# Editing a minibinder against a Streptomyces N-acetyltransferase

Our target is an N-acetyltransferase from Streptomyces: MIELRELTMDDAPALQRIYSGASLMYIERQALGIDEAVDLLTTTLTCARAVPRTRWAFGIAAGDDLLGMVRLRCRTERHASLSYLLREDSWGRGYATQAVADILRHAFTTTRIASISARHHPDNAASGRVLQKNEFIYWGIHNGWPLYGIHKPDAAP

Our starting minibinder is: MSPKEIRKELKKILAKFPDLKEEFNAIVDEFVGDDGSEEQRELLNRMAAQFLRYGVKLELRRKR

Every structure and binding effect here is a computational prediction, with nothing measured at the bench.

## Trial 1: F31L+Y54R

The prediction is that F31L+Y54R weakens binding. In the starting design, our current lead, Phe31 on helix 2 rests against the target's His142 and Leu147, and Tyr54 on helix 3 against its His151. The variant cannot be placed reliably on the target, so its contacts are unknown. Losing aromatic packing is a plausible cost, but we cannot divide it between the edits.

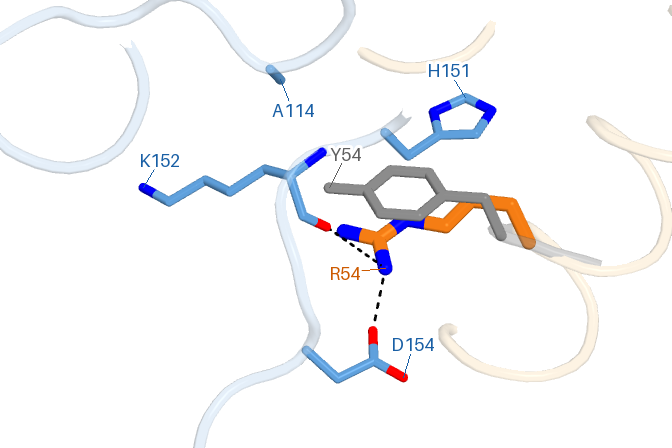
Y54R is shown near target Ala114, His151, Lys152 and Asp154, with the old side chain gray, the new one orange and target residues blue. These views use one predicted model apiece and draw its polar contacts as dashes; the text counts only contacts that most of the models share.

## Trial 2: E23F+Q40Y

Introduced into the binder, E23F+Q40Y lowers the predicted affinity. Glu23, on helix 2, lies against the target's Arg78, forms a salt bridge with it and hydrogen-bonds to target Ser115. Gln40, on helix 3, has no consistent partner. The variant's binding geometry is uncertain. Phenylalanine's side chain can make neither polar interaction, which may matter, though the new tyrosine could contribute too.

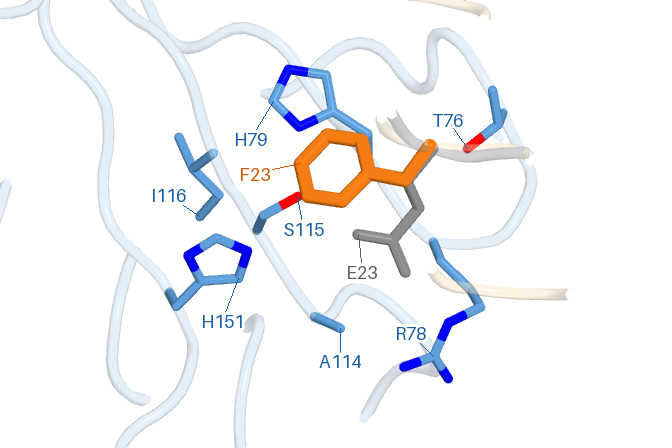
E23F is shown with the variant laid onto the earlier design's pose, near target residues including Arg78, His79 and Ser115.

## Trial 3: D19W

The D19W variant's modelled grip is about as tight as before. Asp19, on binder helix 2, touches the target's Arg78, and so does the much larger tryptophan. Notice that the binder's Glu23 loses its salt bridge to Arg78. Perhaps the ring compensates, or perhaps that bridge alone is worth little. We keep Asp19.

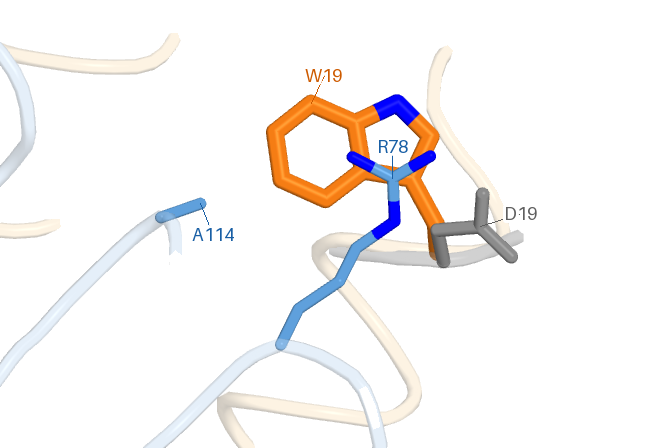
D19W is shown beside target Arg78 and Ala114.

## Trial 4: Y54E

For Y54E, computed affinity declines from the current lead. The binder gives up the tyrosine that lies against the target's His151, and no dependable bound arrangement emerges. With this edit made alone, we can infer that the ring is useful: it offers histidine a broad, flat surface that glutamate lacks.

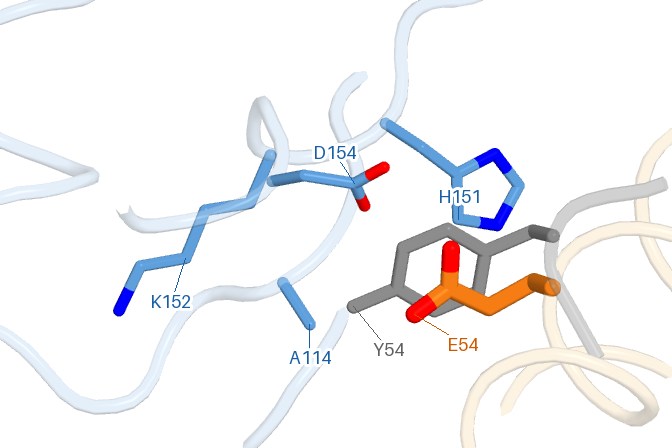
Y54E is shown with target Ala114, His151, Lys152 and Asp154.

## Trial 5: A26L+E30L

A26L+E30L is expected to weaken binding greatly. Both positions are on binder helix 2, where Ala26 only grazes the target's Thr76, while Glu30 lies against its Arg75 and forms a salt bridge. We have no trustworthy placement for the leucines. Crowding at position 26 or a nonpolar group beside the arginine might be responsible, but this pair cannot tell us which.

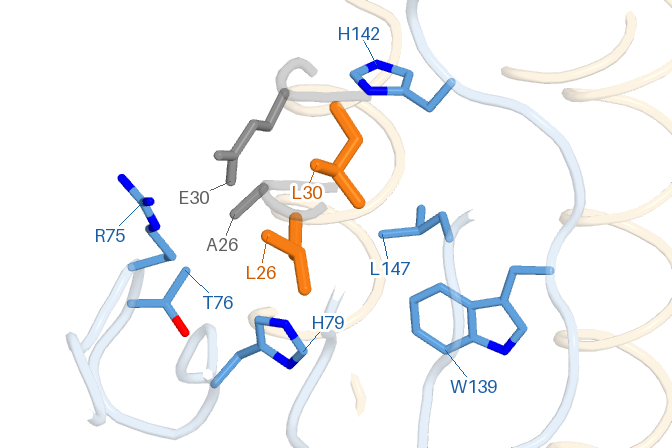
A26L+E30L is shown among target residues including Arg75, Thr76 and His79.

## Trial 6: F51H

Introducing F51H compromises the predicted affinity. Phe51, on binder helix 3, nestles against the target's Trp139 and His151. Where the histidine would settle is unclear. It is still aromatic, but smaller and more polar, so I infer that this patch prefers a hydrophobic ring.

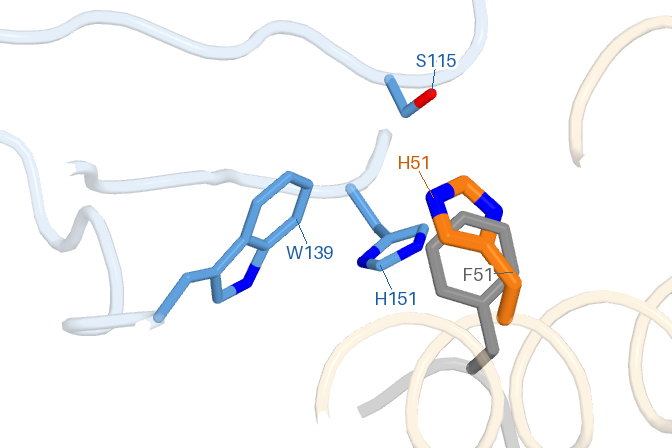
F51H is shown beside target Ser115, Trp139 and His151.

## Trial 7: E30Q

The E30Q variant's predicted hold on the target is essentially unchanged. Glutamine, similar in shape to glutamate, still lies against the target's Arg75, but makes no salt bridge. The charge therefore seems dispensable, and its removal alone is unlikely to explain the large loss with A26L+E30L. The current lead keeps Glu30.

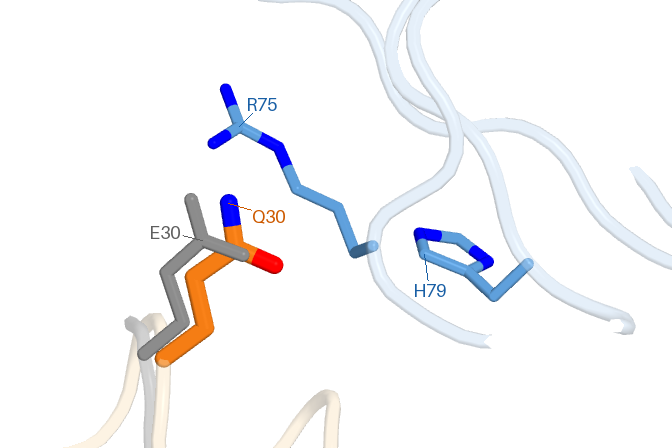
E30Q is shown next to target Arg75 and His79.

## Trial 8: M47R

With M47R, computed affinity falls far below the current lead. Met47, on binder helix 3, presses against the target's Trp139, and the arginine variant has no reliable bound position. A likely explanation is that we have put a charge into a nonpolar contact, where shedding its surrounding water is expensive.

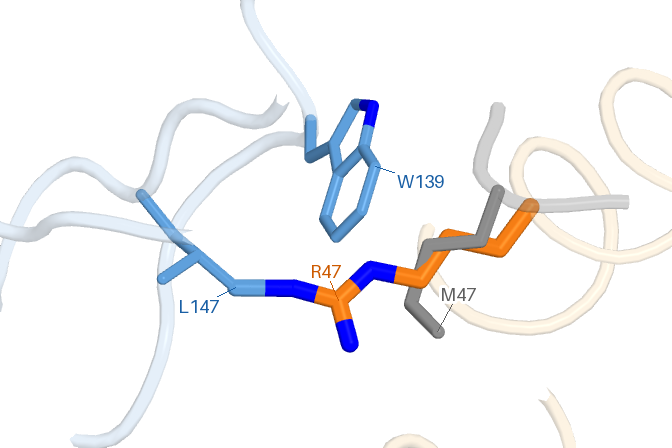
M47R is shown with target Trp139 and Leu147.

## Trial 9: Q50P+F51Y

The prediction for Q50P+F51Y is much weaker binding. Gln50, on binder helix 3, touches the target's Ile137, Trp139 and His151 and hydrogen-bonds to the latter two, which binder Phe51 also contacts. The variant's placement is unresolved. Proline lacks a backbone amide hydrogen and may distort the helix, while tyrosine adds a hydroxyl that needs accommodating. Either could contribute.

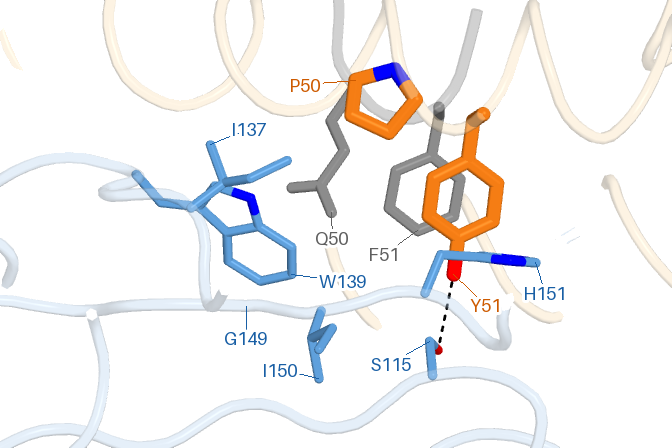
Q50P+F51Y is shown among target residues including Ile137, Trp139 and His151.

## Trial 10: E39A

Introduced into the binder, E39A roughly conserves the predicted affinity. Glu39, on helix 3, leans on the target's Ile141, whereas alanine makes no lasting contact. So a contact can disappear at little apparent cost, which suggests that this one is peripheral. We keep Glu39.

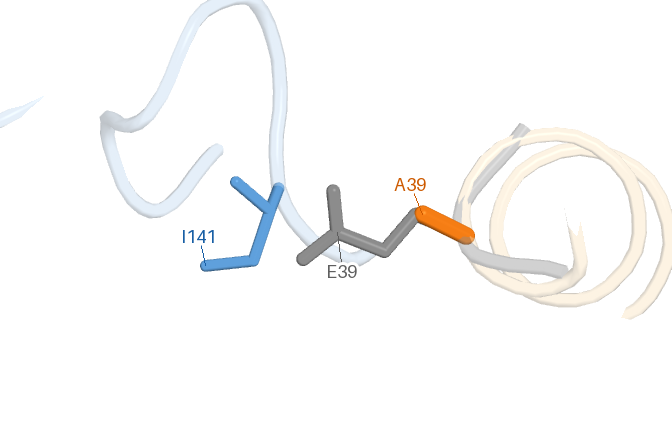
E39A is shown near target Ile141.

## Trial 11: Q50S

The Q50S variant's modelled grip is far tighter than before. Like glutamine, serine hydrogen-bonds to the target's Trp139 and His151. It stays packed against Trp139 but gives up the packing against Ile137 and His151.

How could less contact help? My inference is that a short side chain keeps the same hydrogen-bond partners with less flexibility to lose, and may let the helix sit more comfortably against the target's strands. Q50S is carried forward as the current lead.

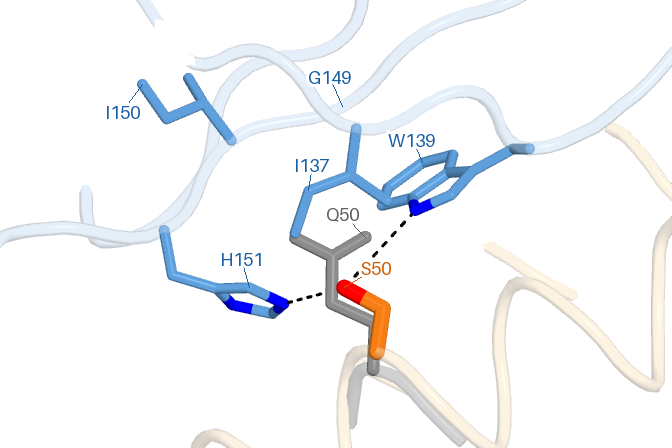
Q50S is shown with target residues including Ile137, Trp139 and His151.

## Trial 12: E23R+E39D

For E23R+E39D, predicted affinity drops below the current lead. The binder's Arg23 keeps the hydrogen bond to target Ser115 and touches target Arg78, His79 and Ala114, but its position's salt bridge is gone. Binder Asp39 still reaches target Ile141. Elsewhere, binder Asp19 gains a salt bridge to Arg78, and binder Leu43 gains contact with target Leu147. Placing one arginine beside another may outweigh those gains, although neither edit is isolated here.

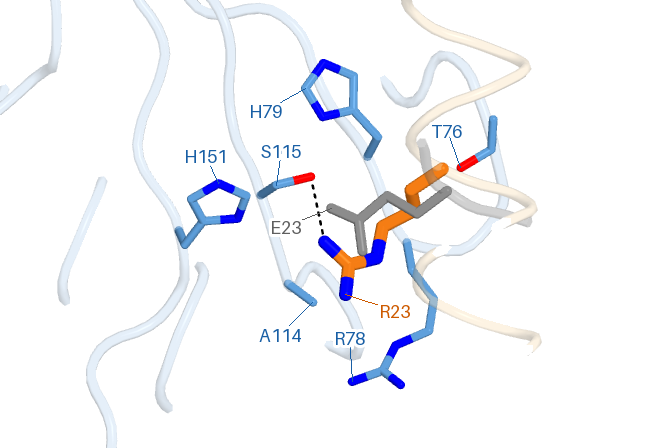
E23R is shown among target residues including Arg78, His79, Ala114 and Ser115.

## Trial 13: M47I

M47I is expected to strengthen binding. Isoleucine sits against the target's Trp139 just as methionine does, so the contacts alone do not explain the gain. Taken with M47R, the result suggests that this site wants a hydrophobic side chain, and that a branched, less flexible one fits better. M47I joins Q50S in the current lead.

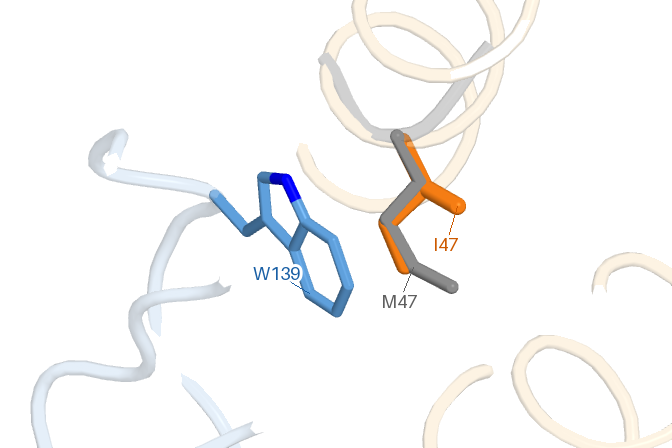
M47I is shown against target Trp139.

## Trial 14: I6L+L60E

Adding I6L+L60E improves the computed affinity. Binder position 6 is on helix 1 and position 60 on helix 3, and neither touches the target consistently, before or after. Contacts therefore offer no explanation. Better internal packing or a more polar surface is conceivable, but neither edit can take the credit alone. Both enter the current lead.

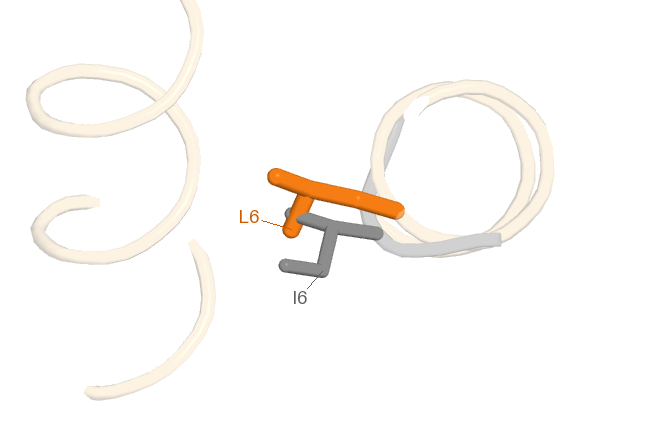
I6L is shown with no target residue close enough to be drawn.

## Trial 15: E23F+E39S

The E23F+E39S variant's predicted grip is far looser than before. The binder's Phe23 touches the target's Arg78 and Ala114, but loses both the salt bridge and the hydrogen bond to target Ser115. Binder Asp19 also comes away from Arg78, and binder Ser39 lets go of target Ile141. Since E39A loses that last contact harmlessly, I suspect position 23, though this pair does not prove it.

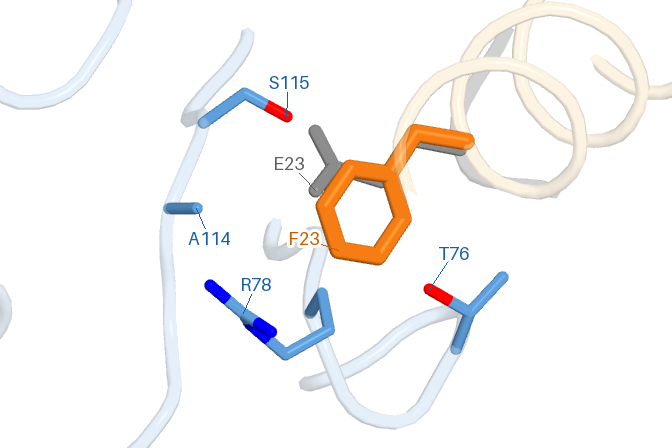
E23F is shown with target Thr76, Arg78, Ala114 and Ser115.

## Trial 16: E39L

With E39L, computed affinity stays about level with the current lead. You might expect leucine to suit the target's Ile141, yet it fails to maintain the contact that glutamate makes. As with alanine, the position appears to contribute little. Glu39 stays.

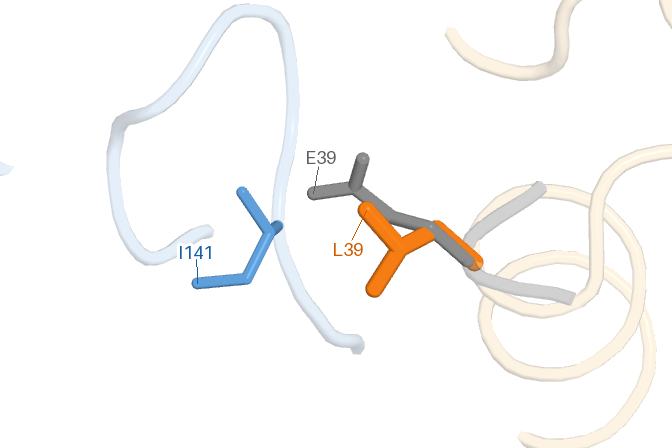
E39L is shown near target Ile141.

## Trial 17: E23W

The prediction is that E23W weakens binding sharply. Tryptophan meets the target's Arg78 and Ala114 without glutamate's salt bridge or its hydrogen bond to target Ser115, and binder Asp19 again loses Arg78. This time position 23 is isolated. Because D19W tolerates losing the bridge, and the Arg23 variant keeps the hydrogen bond and suffers less, I suspect the missing hydrogen bond and the ring's bulk. We keep Glu23.

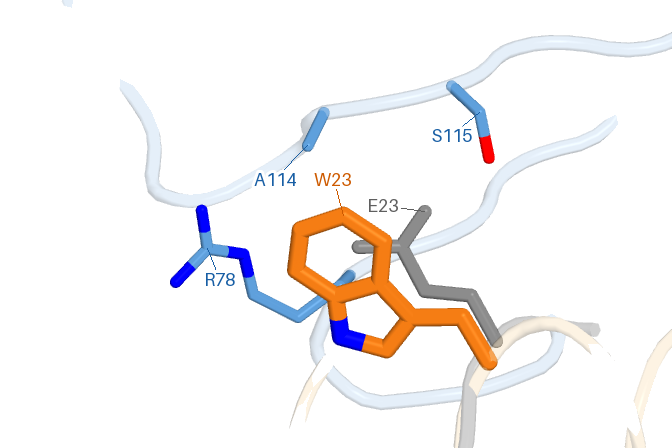
E23W is shown beside target Arg78, Ala114 and Ser115.

## Trial 18: D19E

Introduced into the binder, D19E leaves predicted affinity about the same. The longer glutamate still touches the target's Arg78 and adds salt bridges to it and to target Arg112. Those bring no evident benefit, perhaps because water competes well for these charges. We keep Asp19.

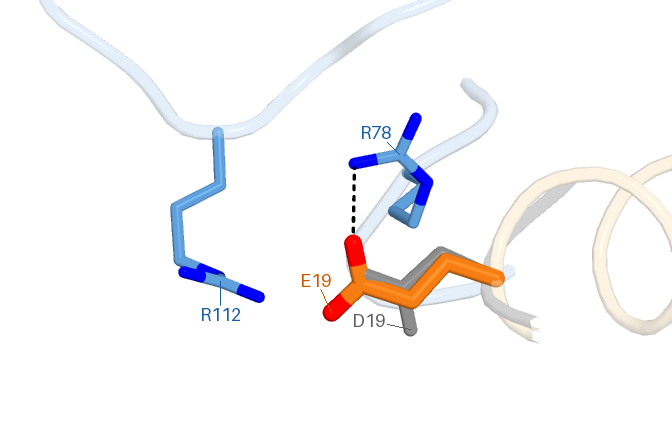
D19E is shown with target Arg78 and Arg112.

## I6L+M47I+Q50S+L60E

The best design overall carries I6L+M47I+Q50S+L60E. It is predicted to bind far better than the start, and its interface is modelled with confidence.

Its sequence is: MSPKELRKELKKILAKFPDLKEEFNAIVDEFVGDDGSEEQRELLNRIAASFLRYGVKLEERRKR

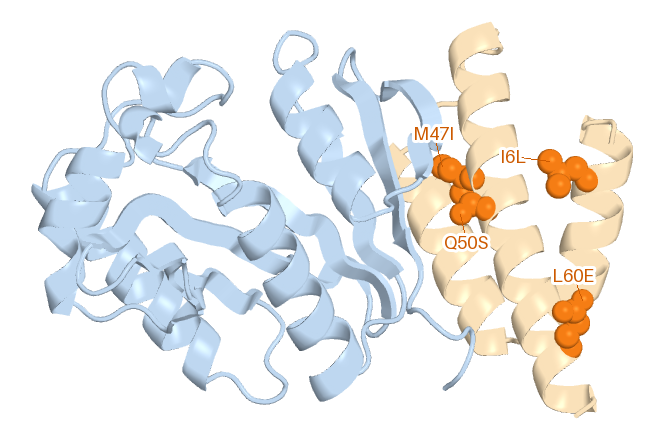
The whole final complex is shown with the target pale blue, the binder pale orange and the side chains that differ from the start as orange spheres.

So what does this target want? The predictions favor a binder that lays helices 2 and 3 across its strands, with helix 3 fitted closely to target Trp139 and His151. On that helix, they favor hydrophobic isoleucine at 47, small, hydrogen-bonding serine at 50, and the rings of Phe51 and Tyr54. On helix 2, they favor Glu23, facing target Arg78 and Ser115. Away from the interface, they favor Leu6 and Glu60 as a pair.

The binder's Ile27, Leu43 and Arg46 also surround target Trp139, and its Phe31 meets target Ser117, His142 and Leu147, though none of these is tested alone. Binder positions 19, 30 and 39 tolerate the single edits tried, and extra salt bridges from position 19 bring no clear predicted gain.

The predictions argue against arginine at 47, histidine at 51, glutamate at 54 and a bulky aromatic at 23. Proline at 50, arginine at 23 and leucines at 26 and 30 also deserve caution, on the evidence of paired edits only. Above all, the predictions favor compact, chemically matched side chains around the target's Trp139, with the hydrogen bonds preserved.